On this target, a phenylalanine sits exposed in a loop between two helices, an oily aromatic ring that a binder can cover. An arginine stands right beside it, so a greasy patch and a positive charge share the same small surface. The target is a bacterial DNA-binding protein of the helix-turn-helix class, and the binder is a nanobody. No binding was measured here: the structures are computed models, and every verdict on binding comes from a model's own scoring of the interface.

Target sequence: MVTETTRSLKLRDIRKIARFTQEQVAGILGVSTPTYIKLEKNPELLTIEDARRLAQLFNVSVTQIFFDEKL
Starting nanobody: QVQLQESGGGLVQTGGSLRLSCKASGRTNWVVAMAWSRQAPGKQREFVASITTVFGDTYYSGSVKGRFTVSRDNAKETVYLQMNDLKPEDSAVYYCAAGLSVYGVTDLSNYRYWGRGTQVTVSS

Co-folded model of the target and the binder:
Amino acid sequence: MVTETTRSLKLRDIRKIARFTQEQVAGILGVSTPTYIKLEKNPELLTIEDARRLAQLFNVSVTQIFFDEKL
Amino acid sequence: QVQLQESGGGLVQTGGSLRLSCKASGRTNWVVAMAWSRQAPGKQREFVASITTVFGDTYYSGSVKGRFTVSRDNAKETVYLQMNDLKPEDSAVYYCAAGLSVYGVTDLSNYRYWGRGTQVTVSS
């Protein structure tokens, strides 16, 4: 192996690192679990308010929530 | 927004016990950590204890570990501080705080919402 692949973190990865289930995060946002699952797979559908809340919750930037940026 | 109301402060003899309560209201689903701090006259505010809401992990300052217990009612938006074996140096205004991040739970600068405090006075 001569090339290292740099991995970007998705919202799903950020949640799992924090040890939260989708149900727990849904409860924190005040949405149903199916709604959160959809938003996690499609972060572009998040409102600005919910994206800011998730960034605060996980101590990451809002850009990390919306985009697959490297930490 | 989150509002916090402390109660249970008062005057107690050295060696005595007191139980503080803090009730959260408002957007409490956002709260993921709660802490107790205290401030004596002429001193800086110091961290006392904290608890995480999802996992129930507890943290204590060295000065209170073994004497104080922080706990949370799972069915209520209330956190408690059981204070045993009280000493005159425990005299302070005790403040409840609510945090919105799962990290940095012993760092008071990470707590966004604060109560008005309750006085604890321990007499000799």

Residues are numbered sequentially along each chain as shown. The exposed phenylalanine is the target's Phe20, its neighbor is Arg19, and Ala18, Gln24, Ile28, Arg53, Gln56, Leu57 and Phe58 lie around them. In the starting nanobody, Val54 and Phe55 of CDR2 and Val102 of CDR3 covered Phe20, while CDR1 and the rest of CDR3 reached toward Ile28 and the stretch from Arg53 to Phe58.

The first mutant carried F55K, in CDR2. The binder's Phe55 had packed on the target's Arg19 and Phe20. What happens to binding with F55K is that it goes up, according to the prediction, and the substitution was kept. Lys55 hydrogen-bonded through its side chain to the backbone of Ala18 and Arg19, although it also brought a positive charge close to Arg19. The likely gain is that a polar side chain could use polar backbone that phenylalanine could not.

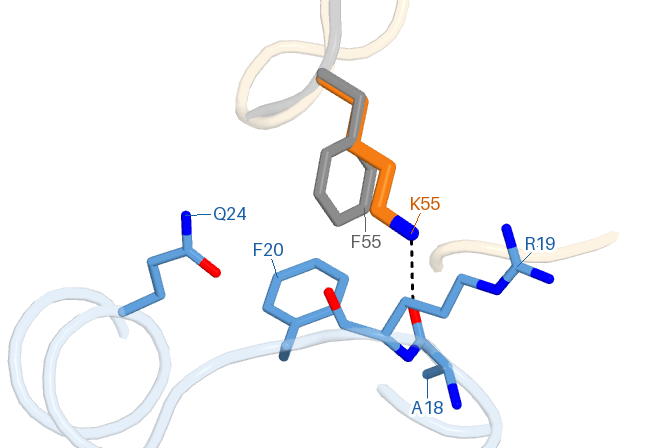
Close-up of F55K, with the old side chain in gray, the new one in orange and the target's Ala18, Arg19, Phe20 and Gln24 in blue. Here and below, any dashes link polar atoms that lie close in one sampled model; the text goes by what most predictions agree on, which may be fewer bonds.

The next mutant combined V54I/K55Q/L100I. Val54 had packed on Phe20 and Gln24, Lys55 had made the contacts just described, and Leu100 in CDR3 had packed on Gln56 while its backbone hydrogen-bonded to Arg53. V54I/K55Q/L100I is expected to strengthen the complex with the target, and all three substitutions were carried forward. Ile54 reached Ile28 as well, Gln55 kept the bond to the backbone of Ala18 and packed on Arg19 and Phe20, and Ile100 repeated the contacts of Leu100. Removing the like charge beside Arg19 probably helped, but the three changes came together and cannot be ranked.

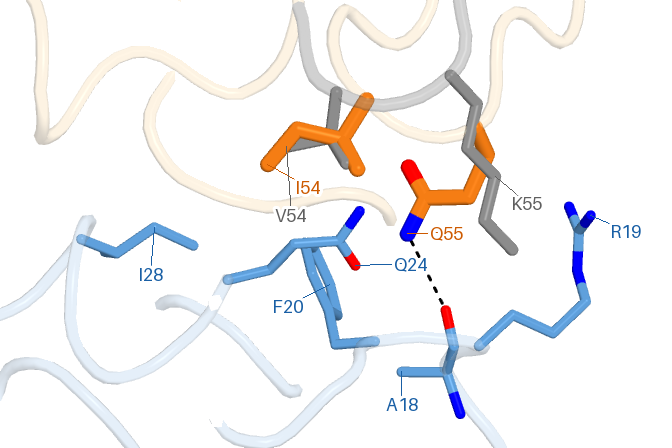
Close-up of V54I and K55Q, with the target's Ala18, Arg19, Phe20, Gln24 and Ile28.

Y103F came next, in CDR3, where Tyr103 of the best design so far packed on the target's Ala18, Phe58 and Asn59. The Y103F mutant binds the target much worse in the prediction, so Tyr103 stayed. Phe103 touched only Asn59. The substitution removes just a hydroxyl, and no hydrogen bond had been seen for it, so the contacts show what was lost without fully explaining why.

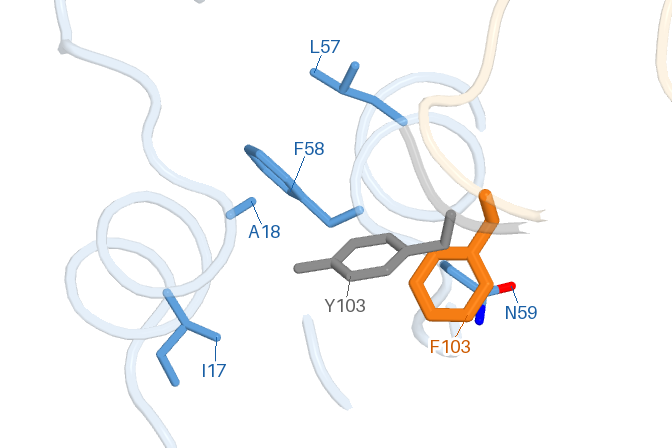
Close-up of Y103F, with the target's Ile17, Ala18, Leu57, Phe58 and Asn59.

I54R/Q55K then changed two neighbors in CDR2. Ile54 had packed on Phe20, Gln24 and Ile28; Gln55 had bonded to the backbone of Ala18 and covered Arg19 and Phe20. As for I54R/Q55K, the binder ends up binding far worse, by the model's estimate, and the best design so far was unchanged. Neither new side chain could be placed reliably. Two added positive charges near Arg19 are a plausible cause, though the pair cannot be separated.

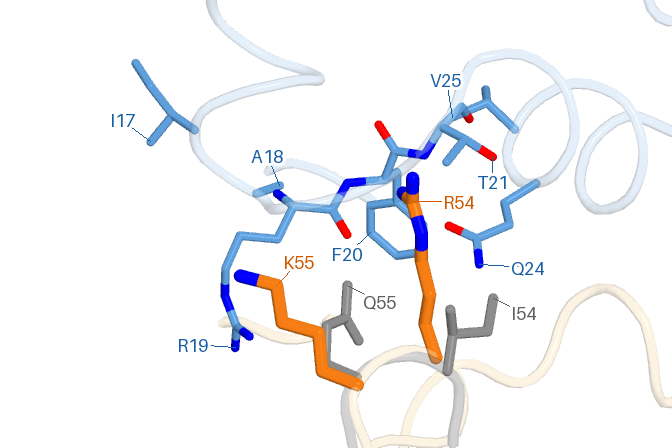
Close-up of I54R and Q55K, the mutant laid onto the earlier design's pose, with the target's Ile17, Ala18, Arg19, Phe20, Thr21, Gln24 and Val25.

The following mutant paired I54S/Y103H, replacing the isoleucine over Phe20, Gln24 and Ile28 and the tyrosine over Ala18, Phe58 and Asn59. With I54S/Y103H applied, binding to the target is presumably reduced, and by a large margin; neither substitution was kept. The model gave no trustworthy position for Ser54 or His103. Serine is too small and polar to replace isoleucine's greasy contact, which may account for part of the loss.

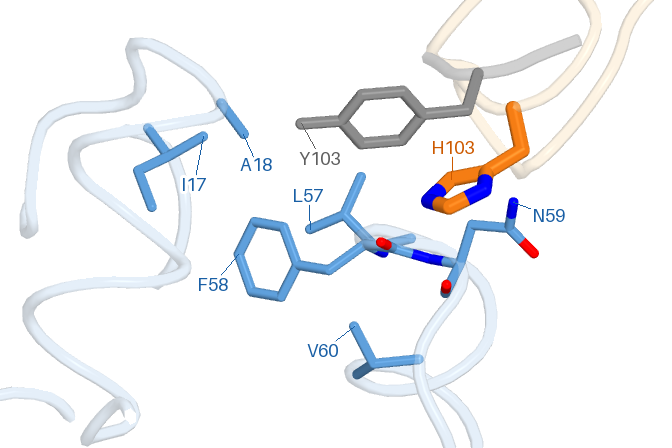
Close-up of Y103H, the mutant laid onto the earlier design's pose, with the target's Ile17, Ala18, Leu57, Phe58, Asn59 and Val60.

N29T moved to CDR1, where the side chain of Asn29 hydrogen-bonded to the backbone of the target's Ile28. N29T against the target: unfavorable, in the model's view, though the drop was not among the large ones. Asparagine was retained. Thr29 made only slight contact with Gly27 and Ile28, and the hydrogen bond was gone. Threonine is shorter and lacks the amide, which probably explains the loss.

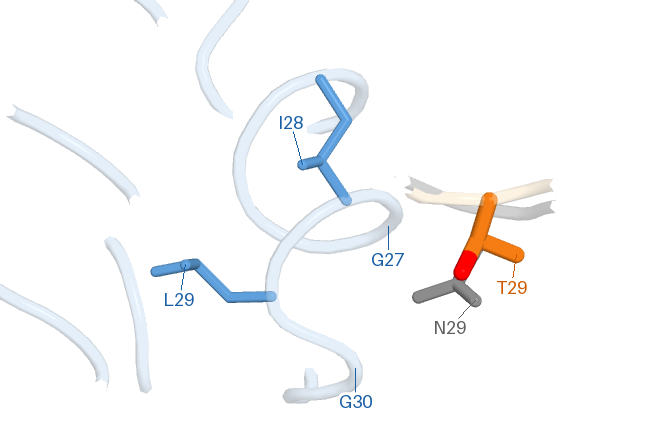
Close-up of N29T, with the target's Gly27, Ile28, Leu29 and Gly30.

D57Y tested the end of CDR2, where Asp57 formed a salt bridge with the target's Arg19. What happens to binding with D57Y is that it goes down sharply, as predicted, and Asp57 remained. Tyr57 still packed on Arg19, but Gln55 no longer did. An uncharged ring cannot pair with arginine's positive charge as aspartate does, and that is the likely reason.

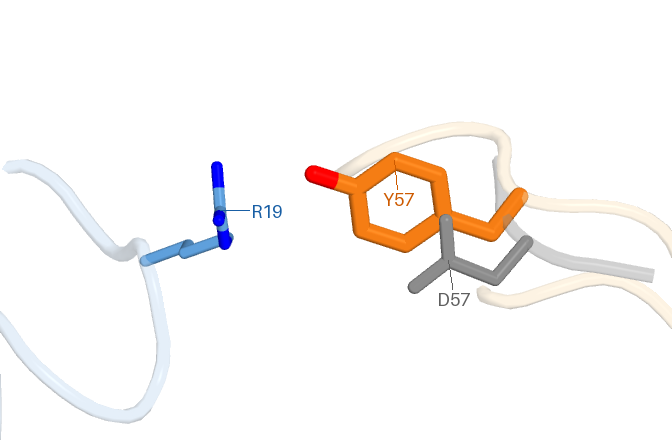
Close-up of D57Y, with the target's Arg19.

N29G/D57N/I100L altered three positions of the best design so far: Asn29 with its bond to the backbone of Ile28, Asp57 with its salt bridge to Arg19, and Ile100 with its packing on Gln56 and backbone bond to Arg53. N29G/D57N/I100L is expected to weaken the complex with the target considerably, so none was adopted. Gly29 scarcely met Ile28, Asn57 held no stable contact, and Leu100 packed on Gln56 without the bond to Arg53. Losing the charge at position 57 probably contributed, but the shares cannot be divided.

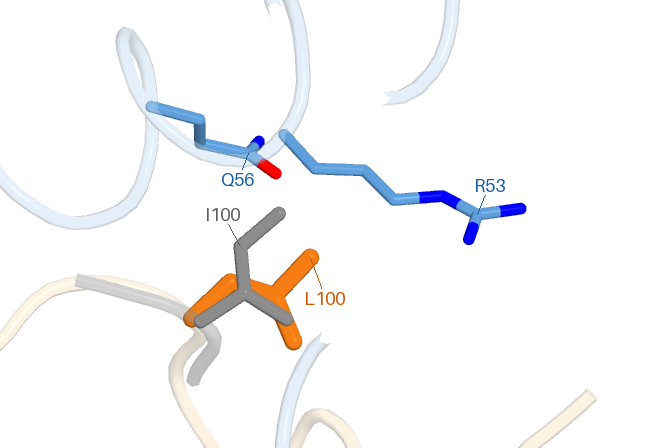
Close-up of I100L, with the target's Arg53 and Gln56.

N29S/V32L stayed in CDR1. Asn29 held the backbone of Ile28, and Val32 packed on Ile28 and Leu57. The N29S/V32L mutant is predicted to bind the target far worse, and both original residues were kept. Neither new side chain settled into a dependable position. Serine is shorter than asparagine and leucine larger than valine, so either could have upset the fit; the model does not say which.

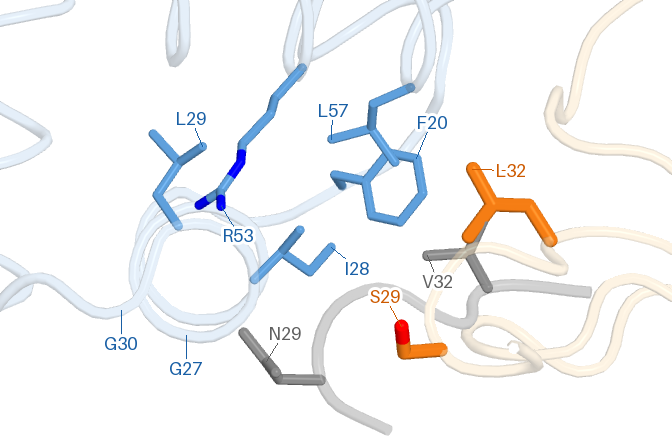
Close-up of N29S and V32L, with the target's Phe20, Gly27, Ile28, Leu29, Gly30, Arg53 and Leu57.

Q55L/I100E/S101G spanned CDR2 and CDR3. Gln55 bonded to the backbone of Ala18 and packed on Arg19 and Phe20, Ile100 sat against Gln56, and the side chain of Ser101 bonded to the backbone of Gln56 and Leu57. As for Q55L/I100E/S101G, the binder ends up binding much worse in the computed ranking, and the best design so far stood. None of the three new residues was positioned with confidence. Leucine and glycine cannot make the side-chain hydrogen bonds they replaced, a likely part of the problem.

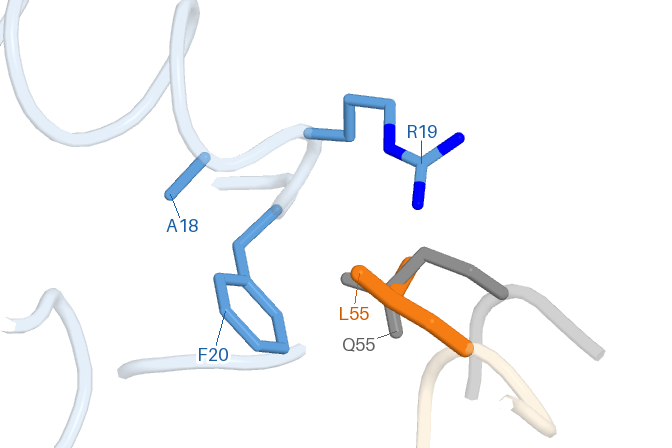
Close-up of Q55L, with the target's Ala18, Arg19 and Phe20.

Q55F/I100L put phenylalanine and leucine, the starting residues, back at two positions, in place of Gln55 on Ala18, Arg19 and Phe20 and Ile100 on Gln56 and Arg53. With Q55F/I100L applied, binding to the target is presumably far weaker, and neither was carried forward. The whole binder was modelled in a different pose, with Phe55 on Ile28, Arg53 and Gln56 and Leu100 hardly meeting Gly27. Phenylalanine may have followed other greasy surface, but the shift makes a residue-by-residue explanation unsafe.

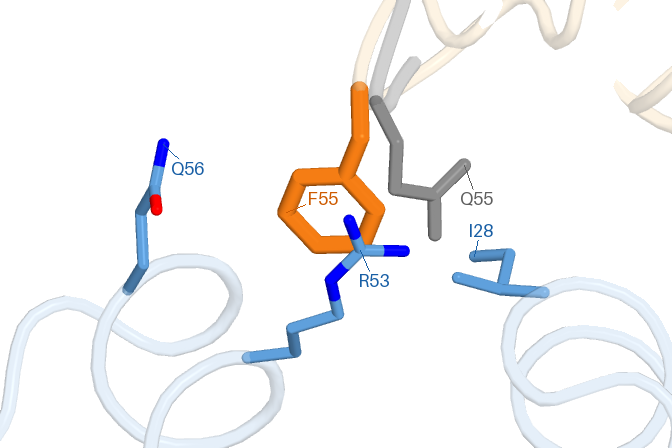
Close-up of Q55F, the old binder laid onto the new pose, with the target's Ile28, Arg53 and Gln56.

Q55W changed Gln55 alone, with its bond to the backbone of Ala18 and its packing on Arg19 and Phe20. Q55W against the target: strongly unfavorable, as computed, and glutamine stayed. Trp55 had no reliable placement. Its bulk probably did not suit a spot where glutamine had fitted closely.

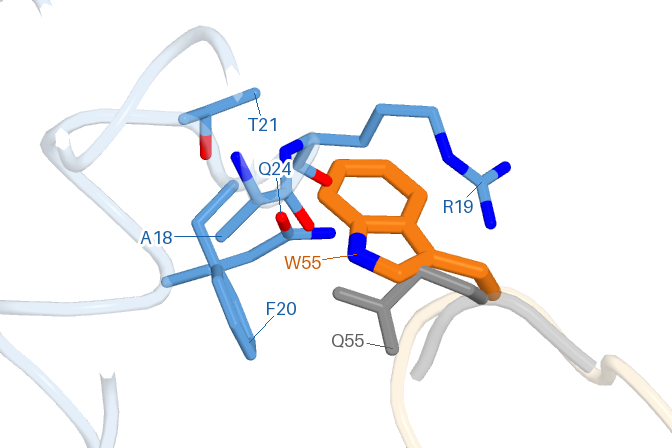
Close-up of Q55W, the mutant laid onto the earlier design's pose, with the target's Ala18, Arg19, Phe20, Thr21 and Gln24.

S101M, also a single substitution, replaced the serine whose side chain bonded to the backbone of Gln56 and Leu57. What happens to binding with S101M is that it falls steeply, the model predicts, so Ser101 was kept. Met101 could not be located with any certainty. Methionine is larger and has no hydroxyl, which likely cost both the fit and the hydrogen bonds.

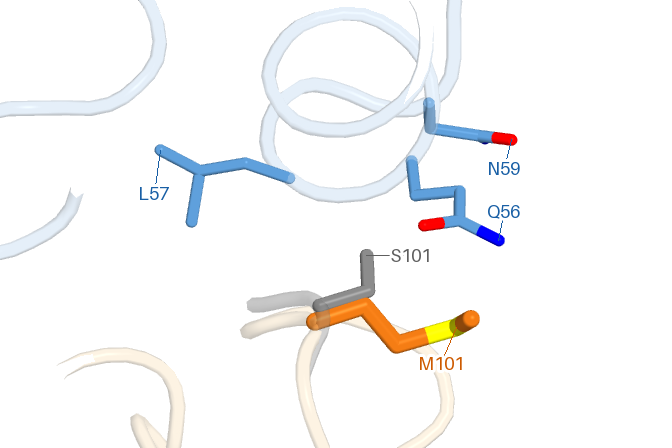
Close-up of S101M, with the target's Gln56, Leu57 and Asn59.

I54T tested position 54 alone, where Ile54 packed on Phe20, Gln24 and Ile28. I54T is expected to weaken the complex with the target severely, and isoleucine remained. Thr54 gave no clear contacts. Threonine is close to isoleucine in shape but smaller and more polar, which suggests that this site depends on greasy surface.

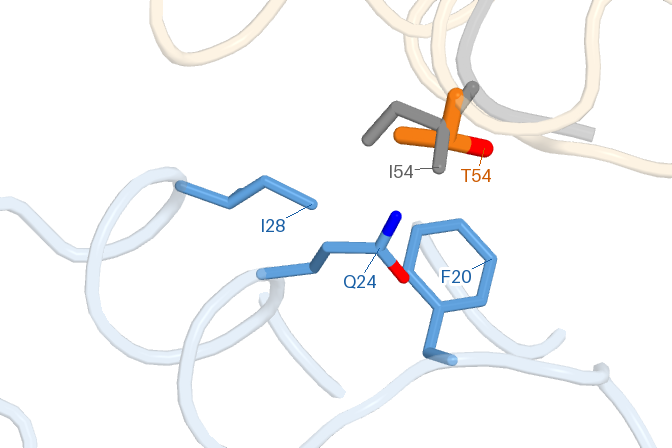
Close-up of I54T, with the target's Phe20, Gln24 and Ile28.

I54Y/I100E changed the same isoleucine together with Ile100, which packed on Gln56 and held Arg53 through its backbone. The I54Y/I100E mutant binds the target better, according to the prediction, and became the best design so far. Tyr54 covered the same three residues, Phe20, Gln24 and Ile28. Glu100 kept the earlier contacts and added a hydrogen bond to Gln56. An aromatic ring suits Phe20 and a polar side chain suits Gln56, but the pair was tested together, so the gain cannot be assigned.

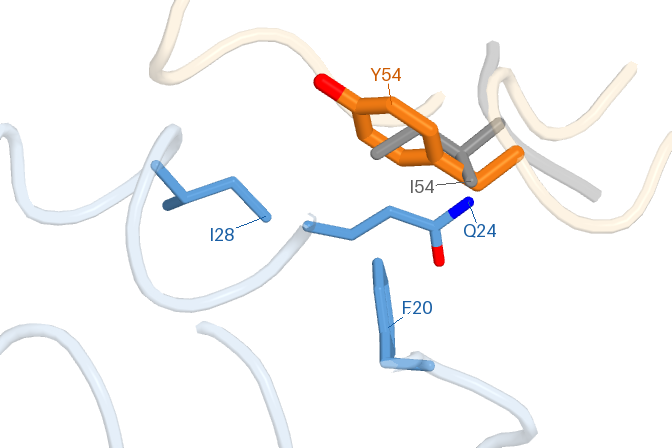
Close-up of I54Y, with the target's Phe20, Gln24 and Ile28.

The last mutant, N29D/E100H, replaced Asn29, now bonded to the backbone of both Gly27 and Ile28, and Glu100, with its bonds to Arg53 and Gln56. As for N29D/E100H, the binder ends up binding worse, again as a prediction, and neither was kept. Asp29 only grazed Ile28, and His100 packed on Gln56 without either hydrogen bond. Aspartate is about the size of asparagine but swaps the amide for a negative charge, which may be why the contact failed; histidine's share is unknown.

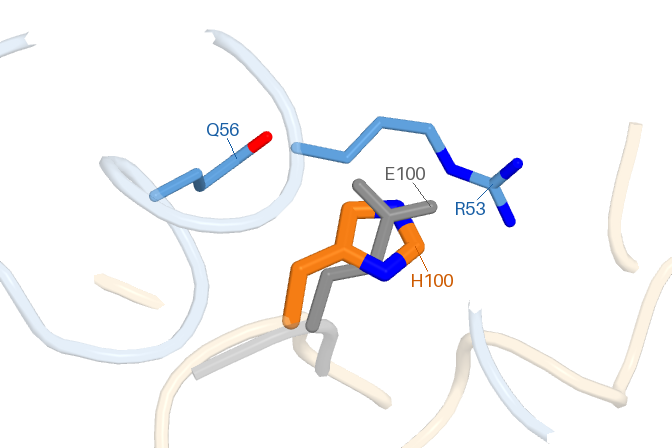
Close-up of E100H, with the target's Arg53 and Gln56.

The best design overall is therefore the one that gained I54Y/I100E, carrying F55Q as well relative to the start. It is predicted to bind far better than the starting nanobody, with moderate confidence in its modelled interface.

Final nanobody: QVQLQESGGGLVQTGGSLRLSCKASGRTNWVVAMAWSRQAPGKQREFVASITTYQGDTYYSGSVKGRFTVSRDNAKETVYLQMNDLKPEDSAVYYCAAGESVYGVTDLSNYRYWGRGTQVTVSS

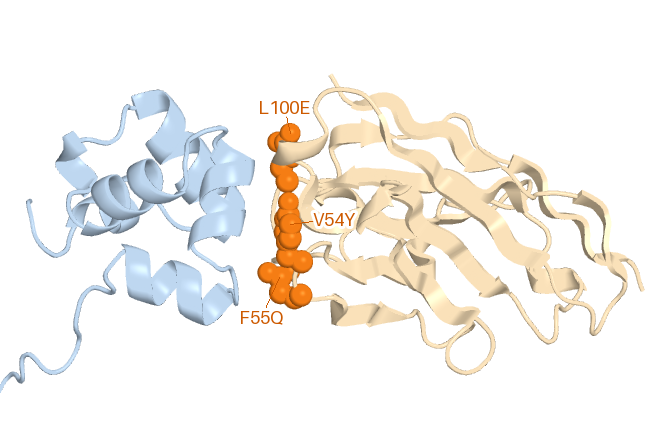
The whole final complex, with the target in pale blue, the binder in pale orange and the side chains that differ from the start as orange spheres.

What this target wants, as far as the predictions go, is a greasy cover over Phe20 with polar contacts around it. Position 54 favors a sizeable hydrophobic or aromatic side chain: isoleucine and tyrosine both appeared in improved designs, threonine alone was costly, and serine and arginine failed in company. Beside it, position 55 favors a polar side chain that reaches the backbone of Ala18. Glutamine served best, and lysine improved on the original phenylalanine but failed when paired with Arg54. Tryptophan is best avoided there, and probably leucine and phenylalanine too.

Position 57 should keep its negative charge for Arg19. Asn29 is favored for the backbone near Ile28; threonine alone weakened binding, and glycine, serine and aspartate appeared only in losing combinations. Ser101 should stay small and able to hydrogen-bond, and Tyr103 should stay tyrosine, even though the contacts only partly explain why. Position 100 is less settled: glutamate offers Gln56 a hydrogen bond and did well alongside Tyr54, yet it also appeared in a failed triple mutant. Val32 is a reasonable residue to leave alone, since its only replacement was tested together with a change at Asn29.